The target was a bacterial ChrR-like protein with a cupin domain: MEKPATERAKRVPGPGDLSRHTGGKNRSVLNIYATPMAPYDMDGPLQEDMSLIELSYDREKAQGAYLIRMQPGAQTVAHEHRFREEFLILEGELIESDGTVLKPGDYIVYEAGTYHNSRTEKGCLLLGIDWNFQK

The starting design was an 80-residue minibinder: PLDALSEEQRRAIIRAAQESLDAVQELWRELRRSGSSPEELEDFLYLFRIAKYLREHGIEITEENVAEVAELDPPSNPLL

Predicted complex (target, then binder):
């Protein structure tokens, strides 16, 4: 059971006791604006108008977070989602195959079994998350 | 199955995969440039994944071996 909110607000750690706090171990920090992106290469030919940062994405587990930049005019290949996939639009626009236009701040959830493709006219930057609930 | 690609296209992809990944990359660029349907592109990716699987496991890339792996329906995990 969670403690009452007032008790939680009082439990700010002081500067003199950081023994329980994770520092640089078992943690990574990445600045997306300072990290070179690689061409999008997800077990197919390179899609040269798309680029990728595999933030926490694990290719063996097919799970985790990634950042994708699409150049103006780029589109994804139509596909079925094997797992739940979510993404947040950070910049530009994303046009889904049903005509829905997603703008910065929009968050979309595709359940497993959904089928789509995405395209952009102006370019797009998005954060994606794939959820593989089976090991 | 792979109904969107013609037999000629499918054979060309398999032959390119036997030669090199660069050869497959050139066919991909051509397919995208020609305004191919989303289904044709999906079929191309499926064939590419099978061919890559065969190459990585040291198995000869042939129509028979491609068909055999396709019956196993190996998963794909495109992002976005």
């Amino acid at each position: 059971m969670e403690k009452p909110a007032t008790e939680r607000a009082k439990r700010v750690p002081g500067p003199g006791d950081l023994s329980r706090h994770t520092g640089g171990k078992n943690r990574s920090v990445l600045n997306i604006y300072a990290t070179p992106m690689a061409p999008y290469d997800m077990d197919g030919p390179l899609q040269e108008d798309m680029s990728l940062i595999e933030l926490s994405y694990d290719r063996e587990k097919a799970q985790g977070a990634y950042l994708i930049r699409m150049q103006p005019g780029a589109q994804t290949v139509a596909h079925e989602h094997r797992f739940r996939e979510e993404f947040l639009i950070l910049e530009g626009e994303l046009i889904e195959s049903d005509g829905t236009v997603l703008k910065p701040g929009d968050y979309i959830v595709y359940e497993a079994g959904t089928y789509h493709n995405s395209r952009t006219e102006k370019g797009c930057l998005l954060l994606g998350i794939d959820w593989n609930f089976q090991k | 199955p792979l109904d969107a690609l013609s037999e000629e296209q499918r054979r060309a992809i398999i032959r390119a995969a036997q030669e090199s990944l660069d050869a497959v990359q050139e066919l991909w660029r051509e397919l995208r440039r020609s305004g191919s349907s989303p289904e044709e592109l999906e079929d191309f990716l499926y064939l590419f994944r099978i061919a890559k699987y065969l190459r990585e496991h040291g198995i000869e890339i042939t129509e028979e071996n491609v068909a055999e792996v396709a019956e196993l329906d190996p998963p794909s995990n495109p992002l976005l």

The site comprised a target loop running from Y40 to D49, a second stretch around V77, and strands bearing hydrophobic residues such as I68, F87 and L126. The binder's second and third helices lay against the loop and V77, while its C-terminal tail reached the strands. All structures, and all judgments of whether a change helped binding, were computed rather than measured.

## Mutant 1: P78D

With P78D, in the binder's tail, predicted binding got better. Aspartate rested against target H79, as proline had. Nearby, binder N77 gained a hydrogen bond to the backbone of target R59 and binder L79 reached target L52, while binder L80 lost contact with target M70 and T76. These exchanges did not clearly explain the gain. P78D entered the working design.

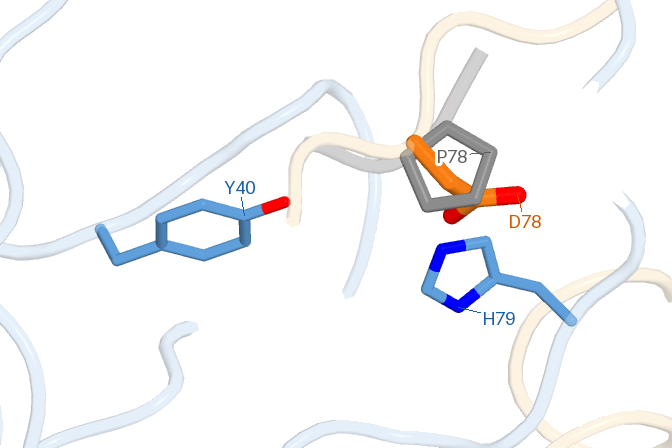
P78D with target Y40 and H79, showing the old side chain in gray, the new one in orange and target residues in blue. Here and below, any dashes link polar atoms that lie close in one sampled model; the text counts only contacts that most of the models share.

## Mutant 2: Q25I

When Q25I was made in helix 2, predicted binding went down sharply. Glutamine had lain against target P45 and L46 and hydrogen-bonded to the L46 backbone. Isoleucine's branched hydrocarbon side chain cannot form that bond, a plausible cause, although the mutant could not be placed reliably on the target. The working design kept Q25.

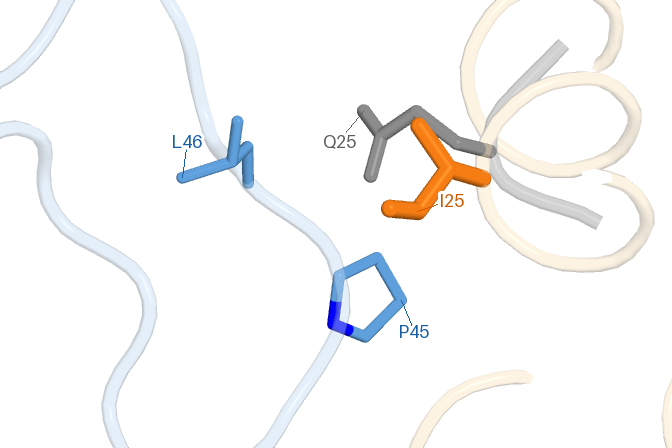
Q25I beside target P45 and L46.

## Mutant 3: R32S

The R32S mutant was predicted to bind worse. Arginine had reached from helix 2 to form a salt bridge with target D49, whereas the short, neutral serine found no lasting partner. Binder W28 also lost its contacts with target L46 and Q47, and binder R49 came close to the like-charged target R82. New bonds from binder K52 apparently did not compensate, and R32 stayed.

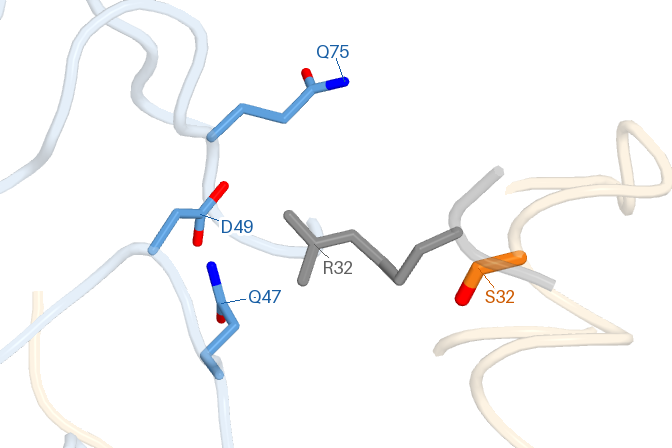
R32S with target Q47, D49 and Q75.

## Mutant 4: W28I

In brief, the prediction for W28I was much worse. The helix 2 tryptophan had spanned target P45, Q47 and V77 and hydrogen-bonded to the backbone of target L46. Isoleucine offers neither the broad ring nor a side-chain donor, which may account for the loss, but no dependable model of the complex emerged. The change was dropped.

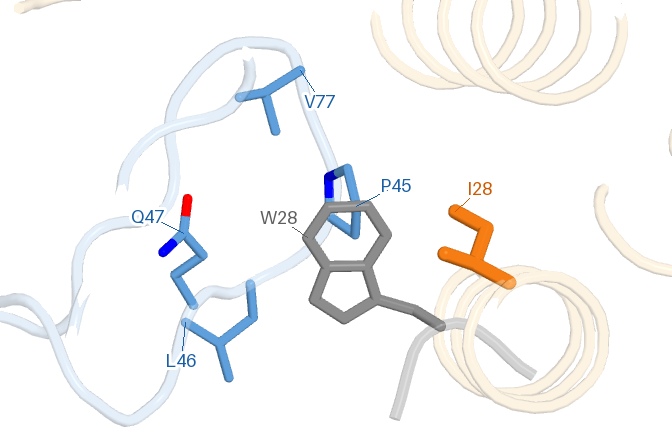
W28I among target P45, L46, Q47 and V77.

## Mutant 5: L45A

In the L45A mutant, the modelled interaction was strengthened. Leucine, on helix 3, had touched target G44, P45 and V77, and alanine retained the last two. Binder F44 now met target P45, binder L41 shifted from target V77 to Q75, and binder N77 gained a hydrogen bond to target D43. The smaller side chain may have let the helix settle more comfortably against the loop. L45A joined P78D in the working design.

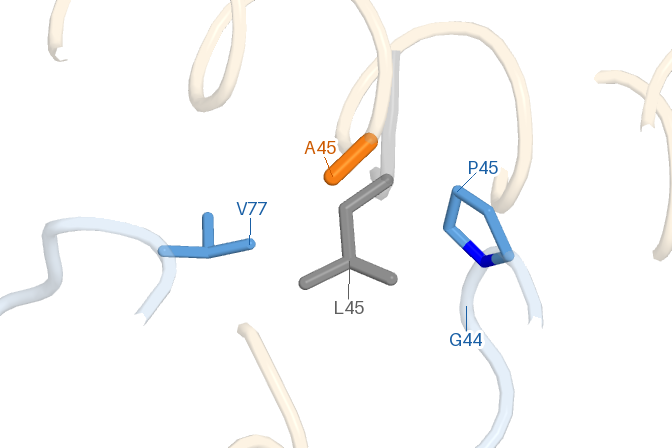
L45A facing target G44, P45 and V77.

## Mutant 6: W28K

As for W28K, predicted binding got far worse. In the working design the tryptophan lay against target P45, whereas the lysine mutant had no trustworthy bound arrangement. Aromatic rings pair well with proline, and the failure of both a branched hydrophobe and a flexible charged chain suggested that the flat ring mattered. Binder W28 was retained.

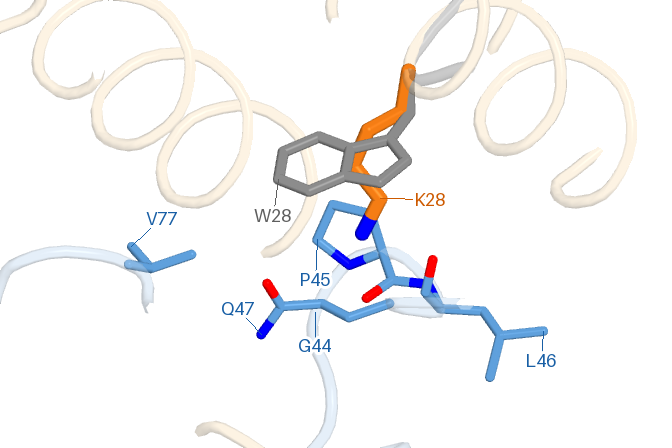
W28K laid onto the earlier design's pose, with target G44, P45, L46, Q47 and V77.

## Mutant 7: R29Q

Making R29Q in helix 2 lowered predicted binding. Arginine had both packed against target E48 and formed a salt bridge with it, while glutamine managed only a hydrogen bond. A neutral polar contact seemed a poor substitute for charge pairing at this acidic end of the target loop. The working design kept R29.

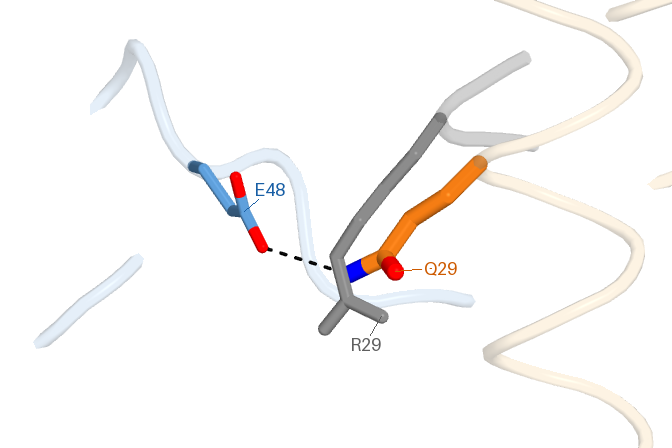
R29Q opposite target E48.

## Mutant 8: E42W

For E42W, the computed interface bound worse. The helix 3 glutamate had touched target A78 and Y115 and hydrogen-bonded to the tyrosine. Tryptophan instead covered target V77, A78 and H79 and bonded to the A78 backbone, while binder D78 lost its contact with target H79. The added bulk apparently did not repay the loss of the tyrosine bond, and the change was set aside.

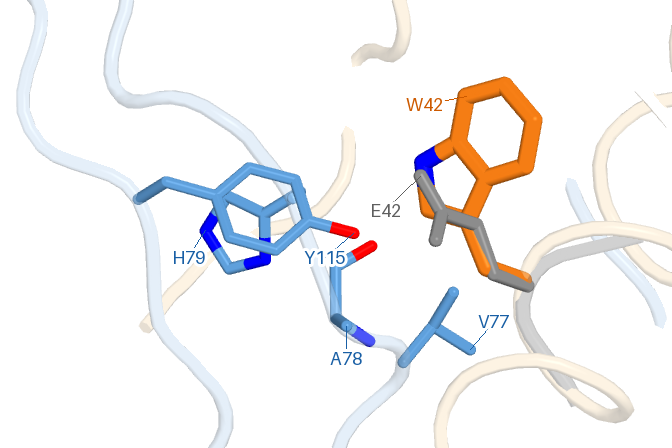
E42W with target V77, A78, H79 and Y115.

## Mutant 9: Q25S

The computed verdict on Q25S was far worse. Serine made no persistent contact, giving up glutamine's packing on target P45 and L46 and its bond to the L46 backbone. Taken with the isoleucine result, this suggested that the position needed both a hydrogen-bonding group and the length to deliver it. Binder Q25 stayed.

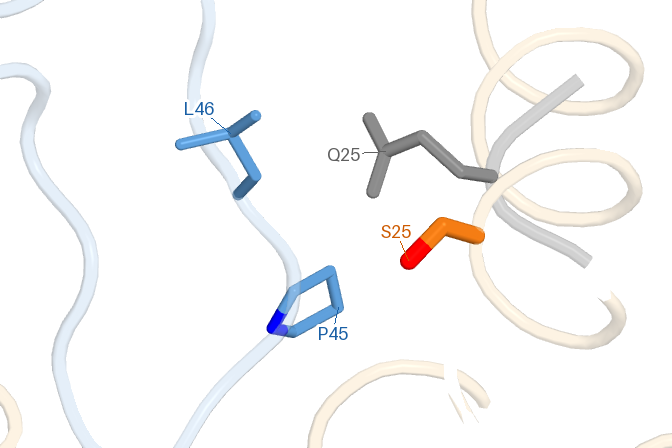
Q25S beside target P45 and L46.

## Mutant 10: L41Q

In the L41Q mutant, the predicted interaction was strengthened. Leucine, on helix 3, had simply leaned on target Q75, whereas glutamine hydrogen-bonded to it, probably a better match for a polar neighbour. Binder W28 also recovered a contact with target V77 that it had lost with L45A. The working design now carried P78D+L45A+L41Q.

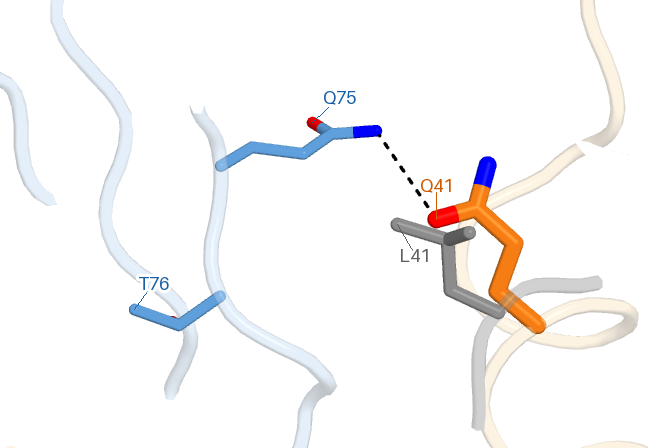
L41Q near target Q75 and T76.

## Mutant 11: F44Y

When it came to F44Y, modelled binding got worse. Either ring on helix 3 only grazed target P45, and the added hydroxyl found no partner on the target. Farther away, binder L80 lost a backbone hydrogen bond to target Y66, and binder W28 picked up target Q47. The local contacts left the decline unexplained, and F44 was kept.

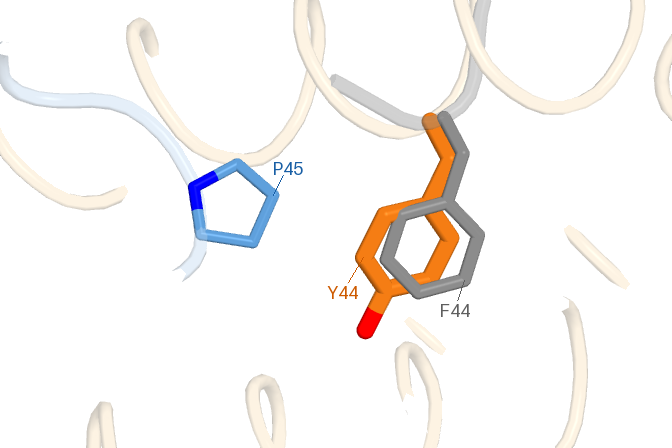
F44Y next to target P45.

## Mutant 12: A45M

With A45M in the binder, predicted binding fell steeply. Methionine kept alanine's contacts with target P45 and V77 and added G44 and Q47. However, binder K52 no longer packed against target D43, and binder N77 lost its hydrogen bond to target R82. Since alanine outperformed both leucine and methionine, bulk here probably disturbed the fit of the wider interface. Alanine remained.

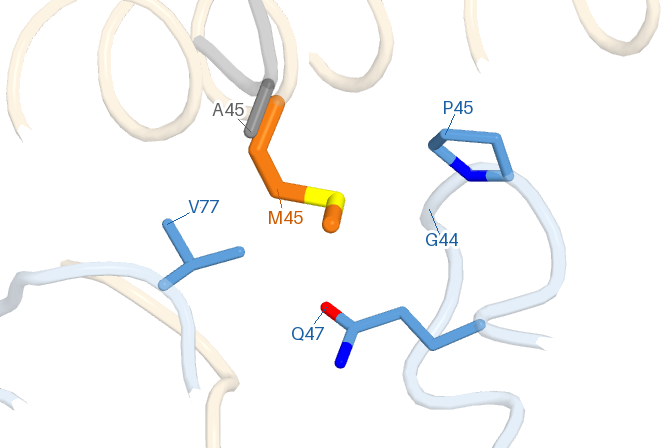
A45M among target G44, P45, Q47 and V77.

## Mutant 13: N77W

The N77W mutant was expected to bind worse. The tail asparagine had hydrogen-bonded to target D43 and R82, and tryptophan exchanged both bonds for packing against target M42 and A62. A small amide able to donate and accept hydrogen bonds seemed better suited to those oppositely charged partners. The change was not kept.

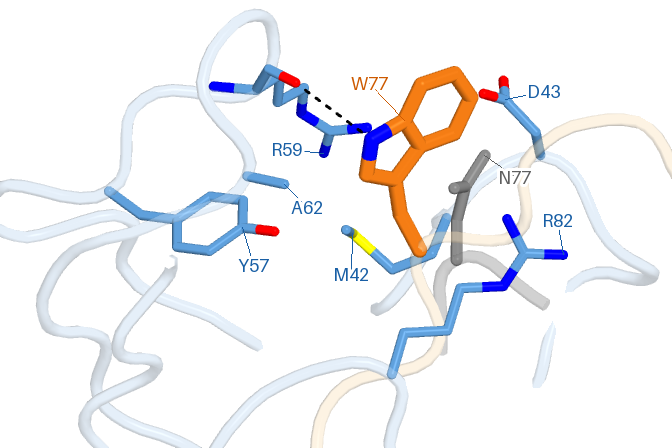
N77W with target M42, D43, A62 and R82 among the surrounding residues.

## Mutant 14: E42L

In a word, the prediction for E42L was worse. Leucine still touched target Y115 and traded target A78 for V77, but could not hydrogen-bond to the tyrosine. Both hydrophobic replacements had thus removed that bond, along with the contact between binder D78 and target H79, and either loss may have contributed. Binder E42 stayed.

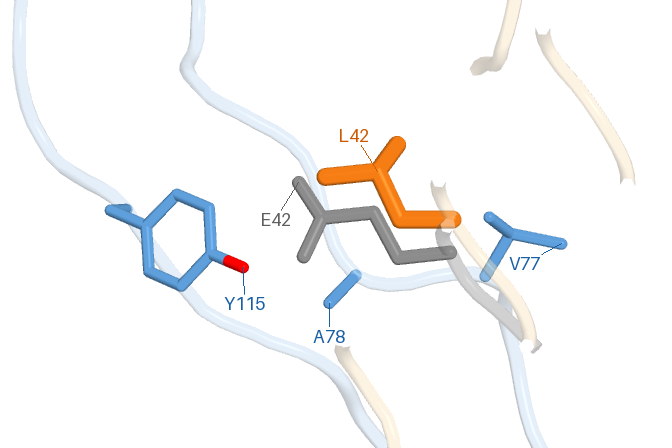
E42L with target V77, A78 and Y115.

## Mutant 15: F48L

In the F48L mutant, the modelled interaction was weakened. The helix 3 phenylalanine had covered target D43, G44 and P45, and leucine reached only the last two. Binder K52 also switched its salt bridge from target D43 to D41. Glycine leaves the loop's backbone exposed, and a flat ring probably covered it better. The working design retained F48.

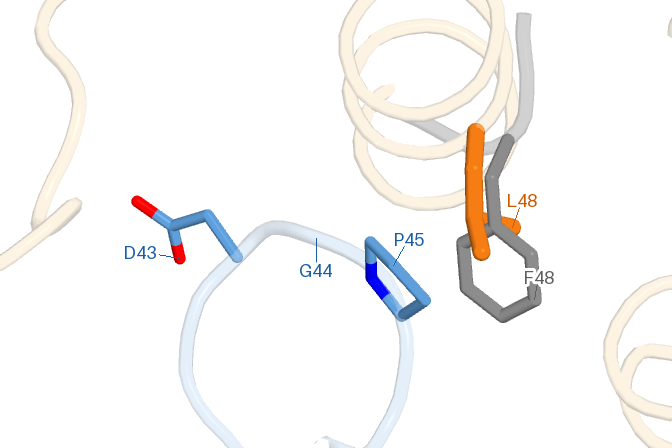
F48L against target D43, G44 and P45.

## Mutant 16: R32Y

With R32Y, predicted binding stayed about where it was. Tyrosine replaced the salt bridge to target D49 with a hydrogen bond, packed against target D49 and Q75, and bonded to the Q75 backbone. Unlike serine, it was long enough to engage the target, suggesting that reach and polar contacts could stand in for charge. With no clear gain, R32 was kept.

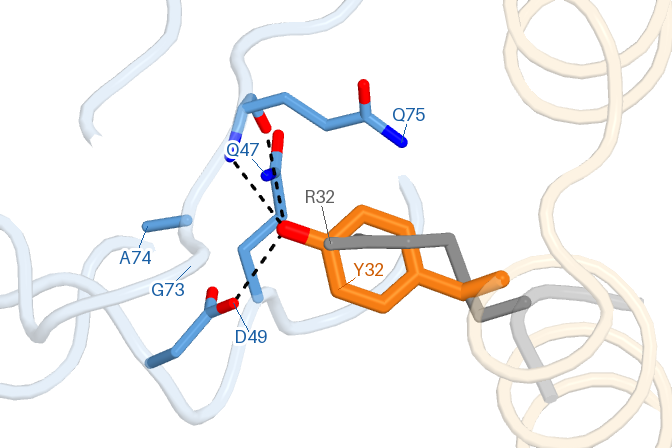
R32Y with target Q47, D49, G73, A74 and Q75.

## Mutant 17: L79Y

When L79Y was made in the tail, predicted binding went down. Tyrosine preserved leucine's contacts with target Y40, Y57 and Y66, lost target M42, and added target L52 and hydrogen bonds to target E54 and R59. Meanwhile, the salt bridges from binder R32 to target D49 and binder K52 to target D43 disappeared. Accommodating the larger ring may have shifted the binder, and the change was dropped.

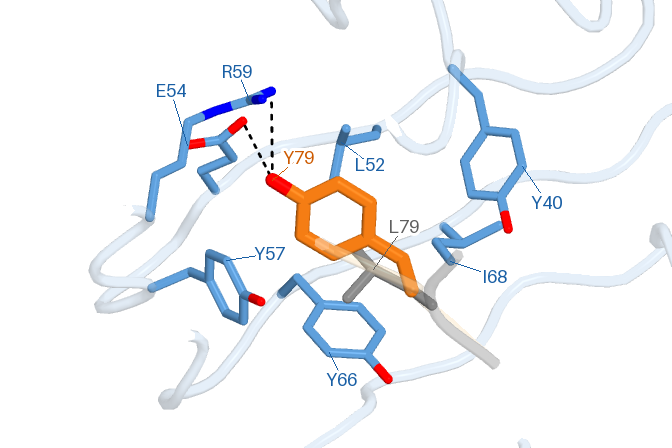
L79Y among target Y40, L52, E54, Y57, R59, Y66 and I68.

## The final design and the target's preferences

The best design was L41Q+L45A+P78D, which had a confidently modelled interface and was predicted to bind far better than the start.

Its sequence was: PLDALSEEQRRAIIRAAQESLDAVQELWRELRRSGSSPEEQEDFAYLFRIAKYLREHGIEITEENVAEVAELDPPSNDLL

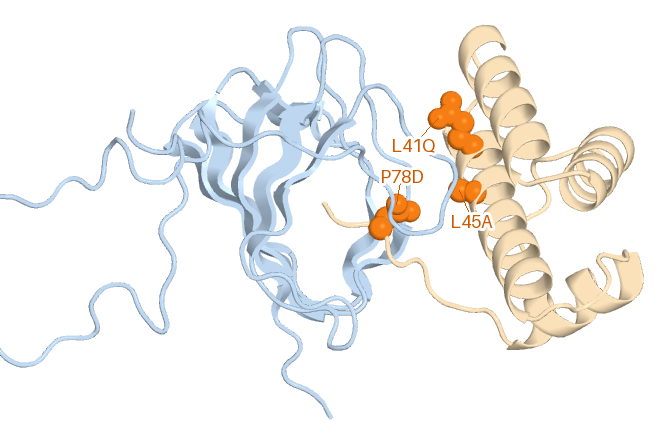
The whole final complex, with the target in pale blue, the binder in pale orange and side chains that differ from the start as orange spheres.

The predictions favored a binder fitted closely around target P45. Binder Q25 supplied a long amide that reached the loop's backbone, W28 and F48 supplied aromatic faces, and position 45 did best as a small alanine. The largest predicted losses came from replacing binder Q25 or W28, or putting methionine at 45.

Around that centre, the models preferred matched polar partners: binder R29 with target E48, binder Q41 with target Q75, binder E42 with target Y115, and binder N77 with target D43 and R82. Binder position 32 accepted arginine or tyrosine, both able to reach target D49. In the tail, aspartate was favored over proline at 78 and leucine over tyrosine at 79. Binder L80 sat against the hydrophobic strands and K52 paired with target D43, though neither was varied.

The predictions argued against trading these polar bonds for hydrophobic bulk, shortening the side chains that reached the acidic residues, or adding a hydroxyl to binder F44. Extra contacts at one position were a poor guide to predicted binding, since they often came with losses elsewhere in the interface.